The surface this antibody Fv covers on the Aerococcus thiol reductase thioredoxin takes in a short stretch of strand, nearby loops and parts of the flanking helices. Exposed aromatic rings lie among acidic and basic side chains there.

Target sequence: MTDYTFQDFVDRAEEWQAGQALDAIHSDQSYYVFLGRPTCGFCRRFVPKLTAAMERTGQAVYYVDSSNGLDPALRNLRERGEVYTVPSLVKLGQGQIYNFRADSSDSQESIEGYLES

Starting design: VH: DVQLQESGPSLVKPSQTLSLTCSVTGDSVSRGEWSWIRKFPGNRLEYMGYVNLLGIAYYNPSLKSRISITRDTSKNQYYLDLNSVTTEDTATYYCANQFLKYWGQGTLVTVSA VL: DIVLTQSPATLSVTPGNSVSLSCRASQSDDEPLHWYQQKSHESPRLLIKATDRLNSGIPSRFSGSGSGTDFTLSINSVETEDFGMYFCQQYEGSTATFGGGTKLEIK

Here is the predicted structure of the unmutated complex.
């Protein structure tokens, strides 16, 4: 069951606009947010493992579509999170944003480790 | 603010292992990702690799069989080992964070018989 | 793999004049490009991140632009402290590539 598609991920993740992620930085809770797009080959390699890691850990992950590079909120979010490439996984909340520096070659077990951090 | 400082030998003989230490202050090695970069004579920069927050290292493919990057979170340090060096490995070695915003001062390592 | 080609190799300029430095990527994967300055006996210093974003503490006379494969660093009214080496850089997967550098020197 490691053959999840990008759409399988989208169906399991709650999609946020970039502005919602920016607001969530100030929440008293922490959120795990994936930035990526379906047309990115690295994202397509990462996402099946991310989906399996979500299932294994039970950790919710929110999805911000990175396709519109001109969206000011997306640019702001990427600047604050130092998101210079996609796929990217960040943890945000409690006034902080932390970039795990995830890579498309990460194992499912490494991604589980990010989600449990 | 984050500060990084390289330490290690300035002279290494061919075929030996070049071993360097980066000491980090102002941040925890366990919460960031930490890189090694070198600058050859003639001003060419080469990204060597990094170690992530889980202690997993990623390497430039050109070095993959010779390089090891590790860390010790209790000492707040991370390390470079480069095996089987030749004179072609003579360079100034820098530690830096993964996004290359913070750099150490650099240390010149000469590989010579 | 992406190769970053910087031109010119050396650029001579009189202080007060403006210059542009070029970085060309051998292919595009929609990645932003970053710029560094390195003065003699110093470590590299991040100037421009993500193609056009000025790093904190960098003077506003520096600016970046470009897209696809063609990127430019501009220095408006060069000052004497600006002389040195300039490198472009992109991330690729879990590694990074630097350009060969441009030396900015006094004319």
């Amino acid at each position: 069951m490691t053959d999840y598609t990008f759409q399988d991920f989208v169906d399991r993740a709650e999609e946020w606009q970039a502005g919602q992620a920016l607001d969530a930085i100030h929440s008293d809770q922490s959120y795990y947010v994936f930035l990526g797009r379906p047309t990115c080959g690295f994202c397509r390699r990462f996402v099946p493992k991310l989906t399996a890691a979500m299932e294994r850990t039970g950790q919710a992950v929110y999805y911000v579509d990175s396709s519109n590079g001109l969206d000011p909120a997306l640019r702001n979010l990427r600047e604050r999170g130092e998101v210079y490439t996609v796929p990217s996984l960040v943890k945000l909340g409690q006034g902080q944003i932390y970039n795990f520096r995830a890579d498309s070659s990460d194992s499912q077990e490494s991604i589980e480790g990010y989600l449990e951090s | 603010d984050v500060q990084l400082q390289e330490s290690g030998p300035s002279l290494v003989k061919p075929s030996q292992t070049l071993s360097l230490t980066c000491s980090v202050t102002g941040d925890s090695v366990s919460r960031g990702e930490w890189s090694w970069i070198r600058k050859f004579p003639g001003n060419r920069l080469e990204y060597m690799g990094y170690v992530n927050l889980l202690g997993i290292a990623y390497y430039n493919p050109s070095l993959k069989s010779r390089i090891s990057i590790t860390r010790d979170t209790s000492k707040n340090q991370y390390y470079l080992d480069l095996n089987s060096v030749t004179t072609e490995d003579t360079a100034t070695y820098y530690c830096a964070n993964q996004f290359l915003k913070y750099w150490g001062q650099g240390t010149l390592v000469t590989v010579s018989a | 793999d992406i190769v970053l080609t910087q031109s010119p190799a050396t650029l001579s300029v009189t202080p007060g004049n403006s210059v542009s430095l070029s970085c060309r990527a051998s292919q595009s994967d929609d990645e932003p490009l970053h710029w560094y300055q390195q003065k003699s006996h110093e470590s590299p210093r991040l100037l421009i991140k993500a193609t056009d974003r000025l790093n904190s503490g960098i003077p506003s006379r520096f600016s970046g632009s470009g897209s696809g494969t063609d990127f430019t660093l501009s220095i408006n009214s060069v000052e004497t402290e600006d002389f040195g080496m300039y490198f472009c850089q992109q991330y690729e997967g879990s590694t990074a590539t630097f350009g060969g550098g441009t030396k900015l020197e006094i004319k």

Residues are numbered sequentially along each chain, not by an antibody scheme. Binder residues are marked VH or VL. All structures and outcomes here are computed predictions, not laboratory measurements.

At the start, CDR-H2 lies against target Tyr98, Phe100 and Tyr114, while CDR-H1 and CDR-H3 meet at target Arg101. The VL loops gather around target Tyr84 and reach the helix bearing Arg75 and Glu79.

## VH Q98Y

VH Gln98 in CDR-H3 only grazes target Arg101, and this variant replaces it with tyrosine. The Q98Y change is predicted to hurt binding badly, so the starting design stays. The variant cannot be placed on the target with confidence. A bulky ring may not fit in this part of the loop, though there are no reliable contacts to confirm that.

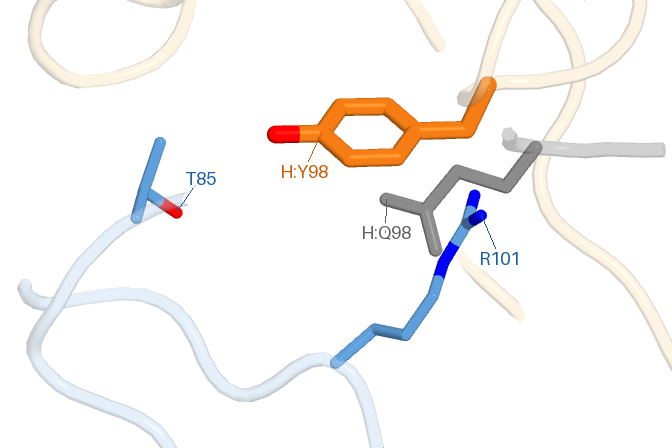
VH Q98Y is shown near target Thr85 and Arg101, with the old side chain gray, the new one orange and target residues blue. In every panel, a dashed line is a polar contact in that particular model; the description keeps to bonds found in a majority of the models.

## VH N97D

VH Asn97, also in CDR-H3, has no consistent contact with the target. Aspartate keeps its shape and adds a negative charge. I'd call N97D a loser for predicted binding, and it is dropped. No dependable binding geometry emerges, and the contacts do not explain the loss. An indirect effect on the loop's shape is possible.

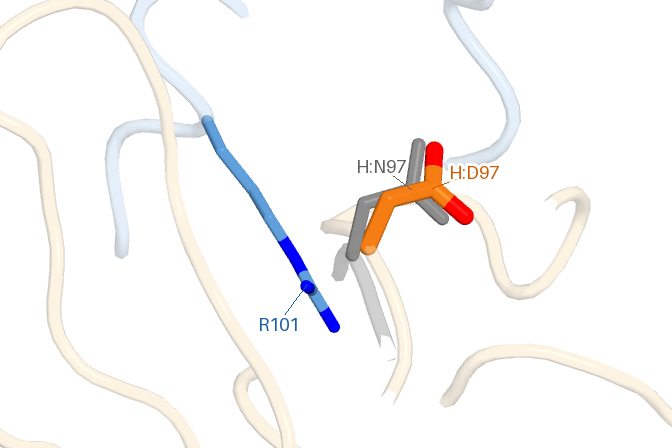
VH N97D is shown with target Arg101.

## VL R53L

VL Arg53 in CDR-L2 rests against target Glu79 and becomes leucine here. In the prediction, R53L hurts binding and is not kept. The variant's placement is uncertain, but a long, positive side chain plausibly suits an acidic neighbour better than a shorter, hydrophobic one does.

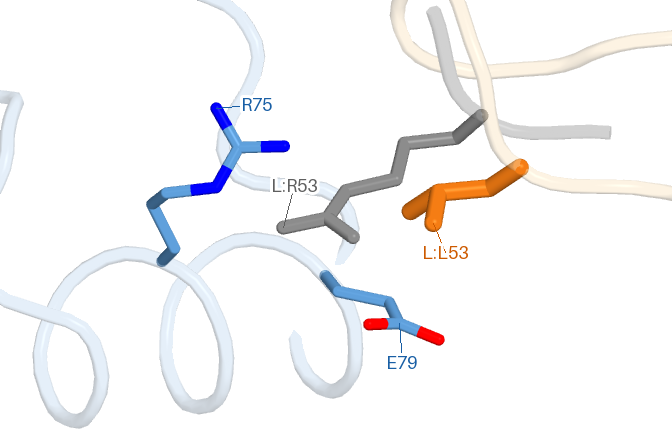
VL R53L is shown with target Arg75 and Glu79.

## VH L53I

VH Leu53 in CDR-H2 nestles against target Tyr98, Phe100 and Tyr114. Isoleucine is similarly hydrophobic but branches closer to the backbone. The L53I change is about neutral for predicted binding, so leucine stays. Of the aromatic patch, VH Ile53 contacts only target Tyr98, which suggests that this position need not cover the whole patch.

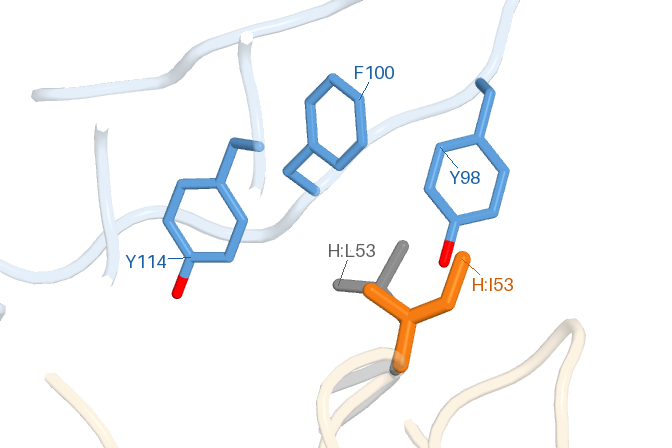
VH L53I is shown with target Tyr98, Phe100 and Tyr114.

## VH Y50F

VH Tyr50 in CDR-H2 lightly brushes target Arg101, and phenylalanine removes just its hydroxyl. I'd expect Y50F to be a loser for binding the target, and it is set aside. The modelled complex is too uncertain to supply new contacts. Since the ring is unchanged, the hydroxyl probably matters, perhaps as a polar partner near the arginine.

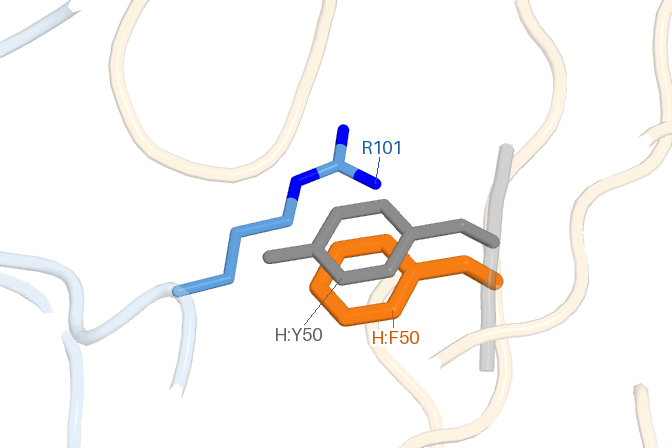
VH Y50F is shown beside target Arg101.

## VH E33W

VH Glu33 in CDR-H1 lies against target Arg101. Tryptophan exchanges its charge for a large aromatic ring system. When modelled, E33W hurts binding severely and is discarded. No convincing arrangement of the complex results, possibly because tryptophan is too large for the space beside the arginine.

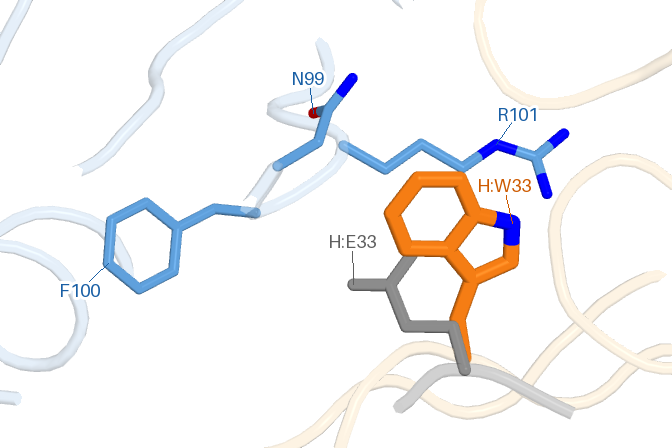
VH E33W is shown with target Asn99, Phe100 and Arg101.

## VH K101L

VH Lys101 in CDR-H3, which just reaches target Glu82, is changed to leucine. The K101L change is predicted to hurt binding, leaving the starting design as the best design so far. The variant has no trustworthy bound structure. Opposite charges attract even without close packing, so the lysine may contribute more than its light contact suggests.

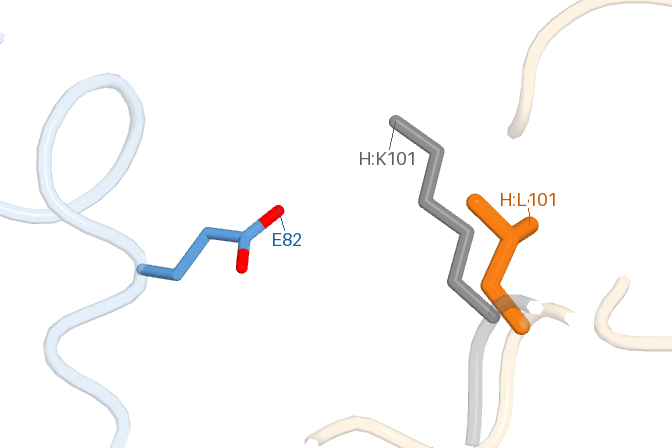
VH K101L is shown near target Glu82.

## VH E33Q

This variant returns to VH Glu33, beside target Arg101, and replaces its carboxylate with a neutral amide of nearly the same size. I'd call E33Q a big winner for predicted binding, and it becomes the best design so far.

VH Gln33 still lies against target Arg101 and adds a hydrogen bond to the backbone of target Asn99. Glutamate might seem the natural partner for arginine, but it forms no salt bridge in the starting model. The likely benefit is relief from burying a poorly compensated charge, with the new hydrogen bond not necessarily the cause.

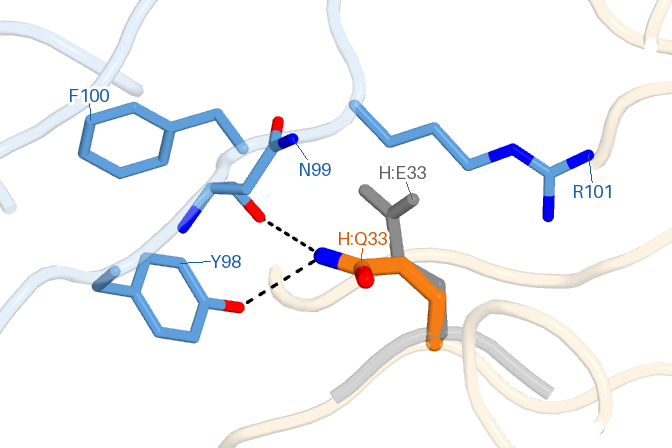
VH E33Q is shown with target Tyr98, Asn99, Phe100 and Arg101.

## VH Q98D

With E33Q in place, VH Gln98 hydrogen-bonds to the backbone of target Asn99. Aspartate shortens this side chain and makes it negative. In the computed comparison, Q98D helps binding, and it is carried forward with E33Q.

VH Asp98 has no persistent contact with the target, so direct contacts do not explain the gain. A small side chain may suit the loop where tyrosine does not, or the charge may favor target Arg101 from a distance.

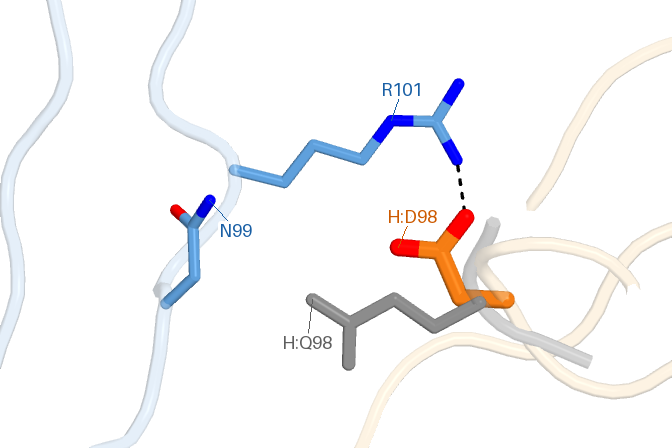
VH Q98D is shown with target Asn99 and Arg101.

## VL Y91R

VL Tyr91 in CDR-L3 sits against target Tyr84 and Arg101, and this variant makes it arginine. The Y91R change is expected to hurt binding greatly, so tyrosine stays. The Fv no longer settles into a reliable position. The mutation removes a ring that lies between target side chains and puts positive charge near target Arg101, and either could be responsible.

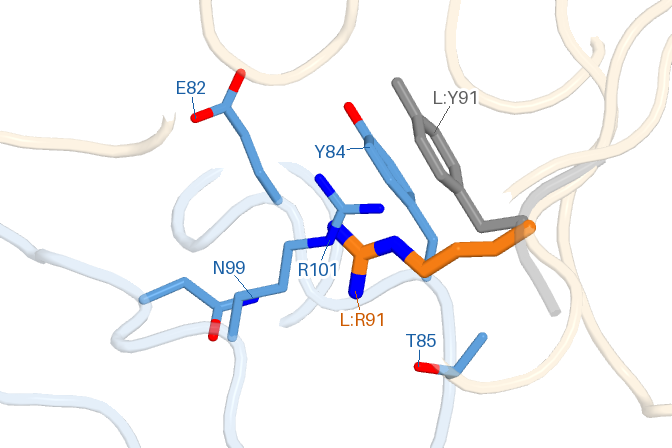
VL Y91R is laid onto the earlier design's pose, with target Glu82, Tyr84, Thr85, Asn99 and Arg101.

## VH Y58A

VH Tyr58 in CDR-H2 hydrogen-bonds to target Asp106 and Tyr114 and also presses against the aspartate. Alanine trims it to a methyl group. I'd call Y58A a heavy loser for predicted binding, and it is rejected.

VH Ala58 makes no lasting target contact. Elsewhere, VH Gln33 loses its hydrogen bonds to target Tyr98 and the Asn99 backbone while gaining one to Arg101. The tyrosine appears to anchor this edge of the site, and the interface may shift without it.

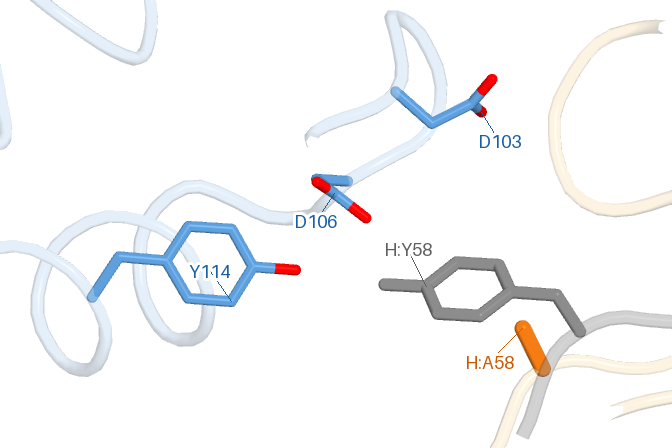
VH Y58A is shown with target Asp103, Asp106 and Tyr114.

## VH Q33N

In the best design so far, VH Gln33 hydrogen-bonds to target Tyr98 and the Asn99 backbone and rests on Arg101. Asparagine keeps the amide on a shorter stem. When modelled, Q33N neither helps nor hurts binding appreciably, and glutamine is retained.

VH Asn33 keeps the contact with target Arg101 but not the hydrogen bonds. VH Leu54 gains contact with target Ser110, and VH Tyr58 loses its packing against target Asp106. These shifts may offset one another, but the result suggests that a neutral side chain of modest size matters more here than particular hydrogen bonds.

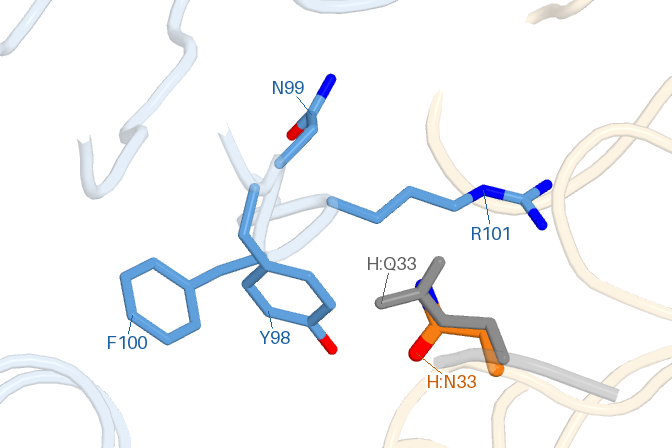
VH Q33N is shown with target Tyr98, Asn99, Phe100 and Arg101.

## VH Y58W

VH Tyr58, the hydrogen-bond partner of target Asp106 and Tyr114, now becomes tryptophan. The Y58W change sharply hurts predicted binding and is not kept. Its bound arrangement is unresolved. Taken with the alanine variant, this suggests that the site needs tyrosine's particular shape and hydroxyl placement, which a larger aromatic does not reproduce.

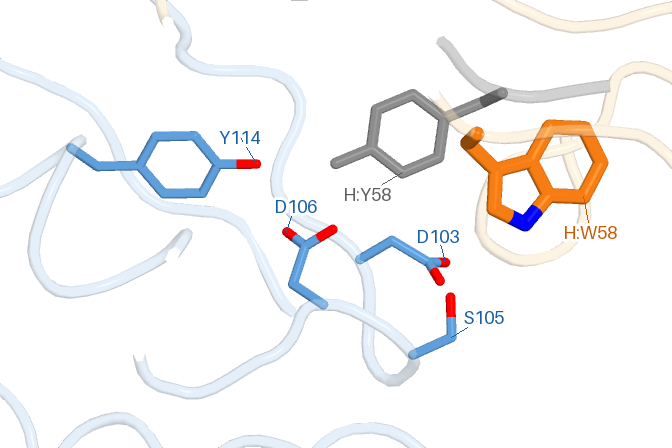
VH Y58W is shown with target Asp103, Ser105, Asp106 and Tyr114.

## VH F99L

VH Phe99 in CDR-H3 fits among target Glu82, Tyr84, Asn99 and Arg101. Leucine keeps the position hydrophobic without a ring. I'd expect F99L to be a major loser for binding the target, so phenylalanine remains.

VH Leu99 retains these neighbours except for target Asn99. Also lost are the hydrogen bonds from the VH Gly32 backbone to target Tyr98 and from VH Tyr47 to target Arg101, along with the packing of VL Tyr91 against that arginine. The broad, flat ring probably holds the centre of the interface in a shape that supports the contacts around it.

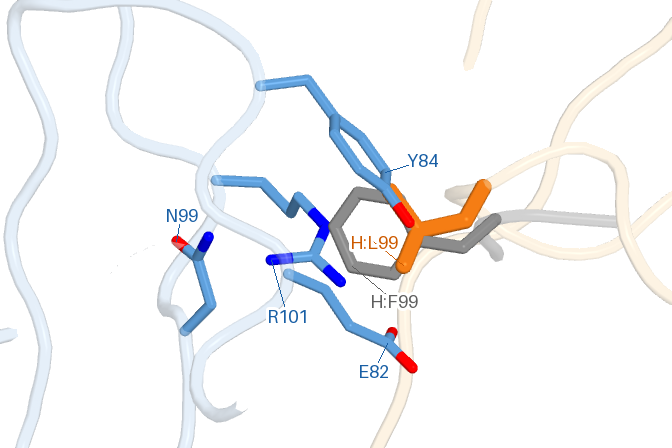
VH F99L is shown with target Glu82, Tyr84, Asn99 and Arg101.

## VH Y50T

In the best design so far, VH Tyr50 lies against target Arg101 and hydrogen-bonds to its backbone. Threonine offers a hydroxyl on a much shorter side chain. In the prediction, Y50T hurts binding by a wide margin and is dropped.

VH Thr50 has no stable contact with the target. The hydrogen bonds from VH Gln33 to target Tyr98 and from VH Tyr47 to target Arg101 disappear, and VL Arg53 comes close to the similarly charged target Arg75. Together with Y50F, this implies that the position needs both a hydroxyl and a ring to carry it far enough.

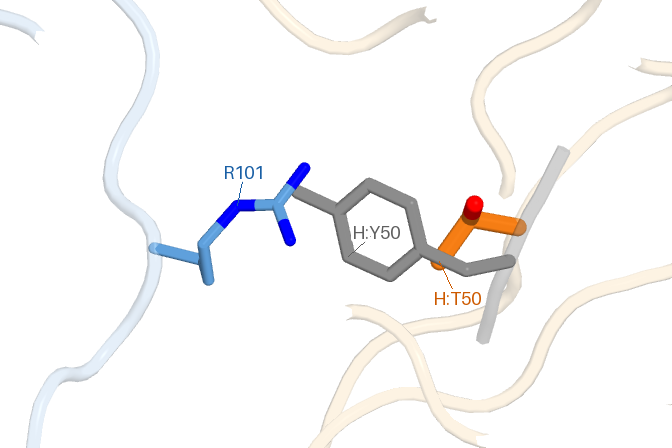
VH Y50T is shown beside target Arg101.

## VL G93E

VL Gly93 in CDR-L3 makes only glancing contact with target Asp103. Glutamate adds a long, acidic side chain. The G93E change is predicted to help binding, and it joins the mutations carried forward.

VL Glu93 packs against target Phe42, Asp103 and Ser104 and hydrogen-bonds to the serine's side chain and backbone. Target Asp103 also gains packing from VH Tyr58 and a hydrogen bond from VL Ser94. The new carboxylate sits near the negative charge of that aspartate, but the added contacts apparently outweigh the repulsion.

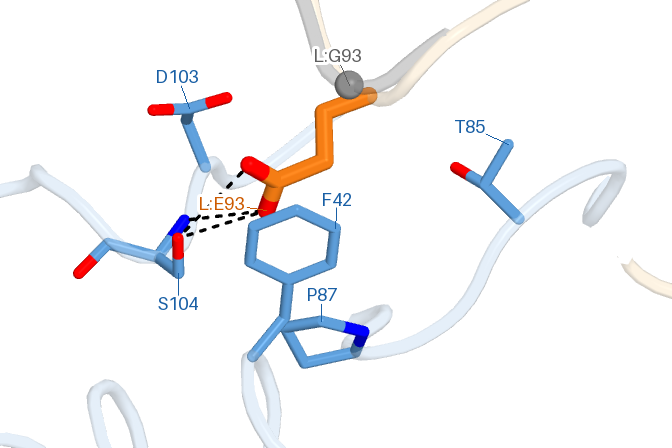
VL G93E is shown with target Phe42, Thr85, Pro87, Asp103 and Ser104.

## The resulting design

The best design overall carries VH E33Q, VH Q98D and VL G93E. Its predicted binding is far better than that of the starting design, and its interface is modelled with confidence.

Final design: VH: DVQLQESGPSLVKPSQTLSLTCSVTGDSVSRGQWSWIRKFPGNRLEYMGYVNLLGIAYYNPSLKSRISITRDTSKNQYYLDLNSVTTEDTATYYCANDFLKYWGQGTLVTVSA VL: DIVLTQSPATLSVTPGNSVSLSCRASQSDDEPLHWYQQKSHESPRLLIKATDRLNSGIPSRFSGSGSGTDFTLSINSVETEDFGMYFCQQYEESTATFGGGTKLEIK

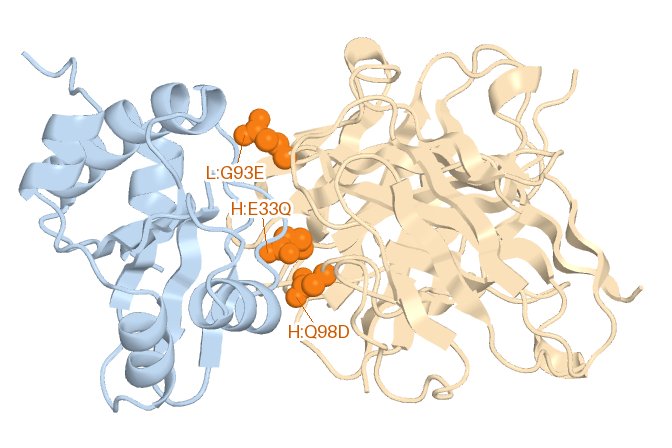
The whole final complex is shown with the target pale blue, the binder pale orange and the side chains that differ from the start as orange spheres.

## What this target wants

The predictions favor an aromatic core around target Tyr84 and Arg101, formed by VH Phe99, VH Tyr50 and VL Tyr91, with VH Tyr58 linking target Asp106 and Tyr114. Every replacement tried at these positions lowers predicted binding, including conservative ones.

Next to that core, they favor a neutral amide at VH position 33, where glutamine and asparagine do about equally well. Aspartate is preferred at VH position 98, and asparagine over aspartate at VH position 97, for reasons the contacts leave open. Glutamate at VL position 93 extends the interface to target Phe42 and Ser104. At VH position 53, either leucine or isoleucine serves against the target's aromatic patch.

The predictions also favor keeping VH Lys101 and VL Arg53, which form salt bridges with target Glu82 and Glu79, respectively, in the final model. They argue against swapping those charges for leucine, placing large rings at VH positions 33 or 98, and putting arginine at VL position 91, next to target Arg101.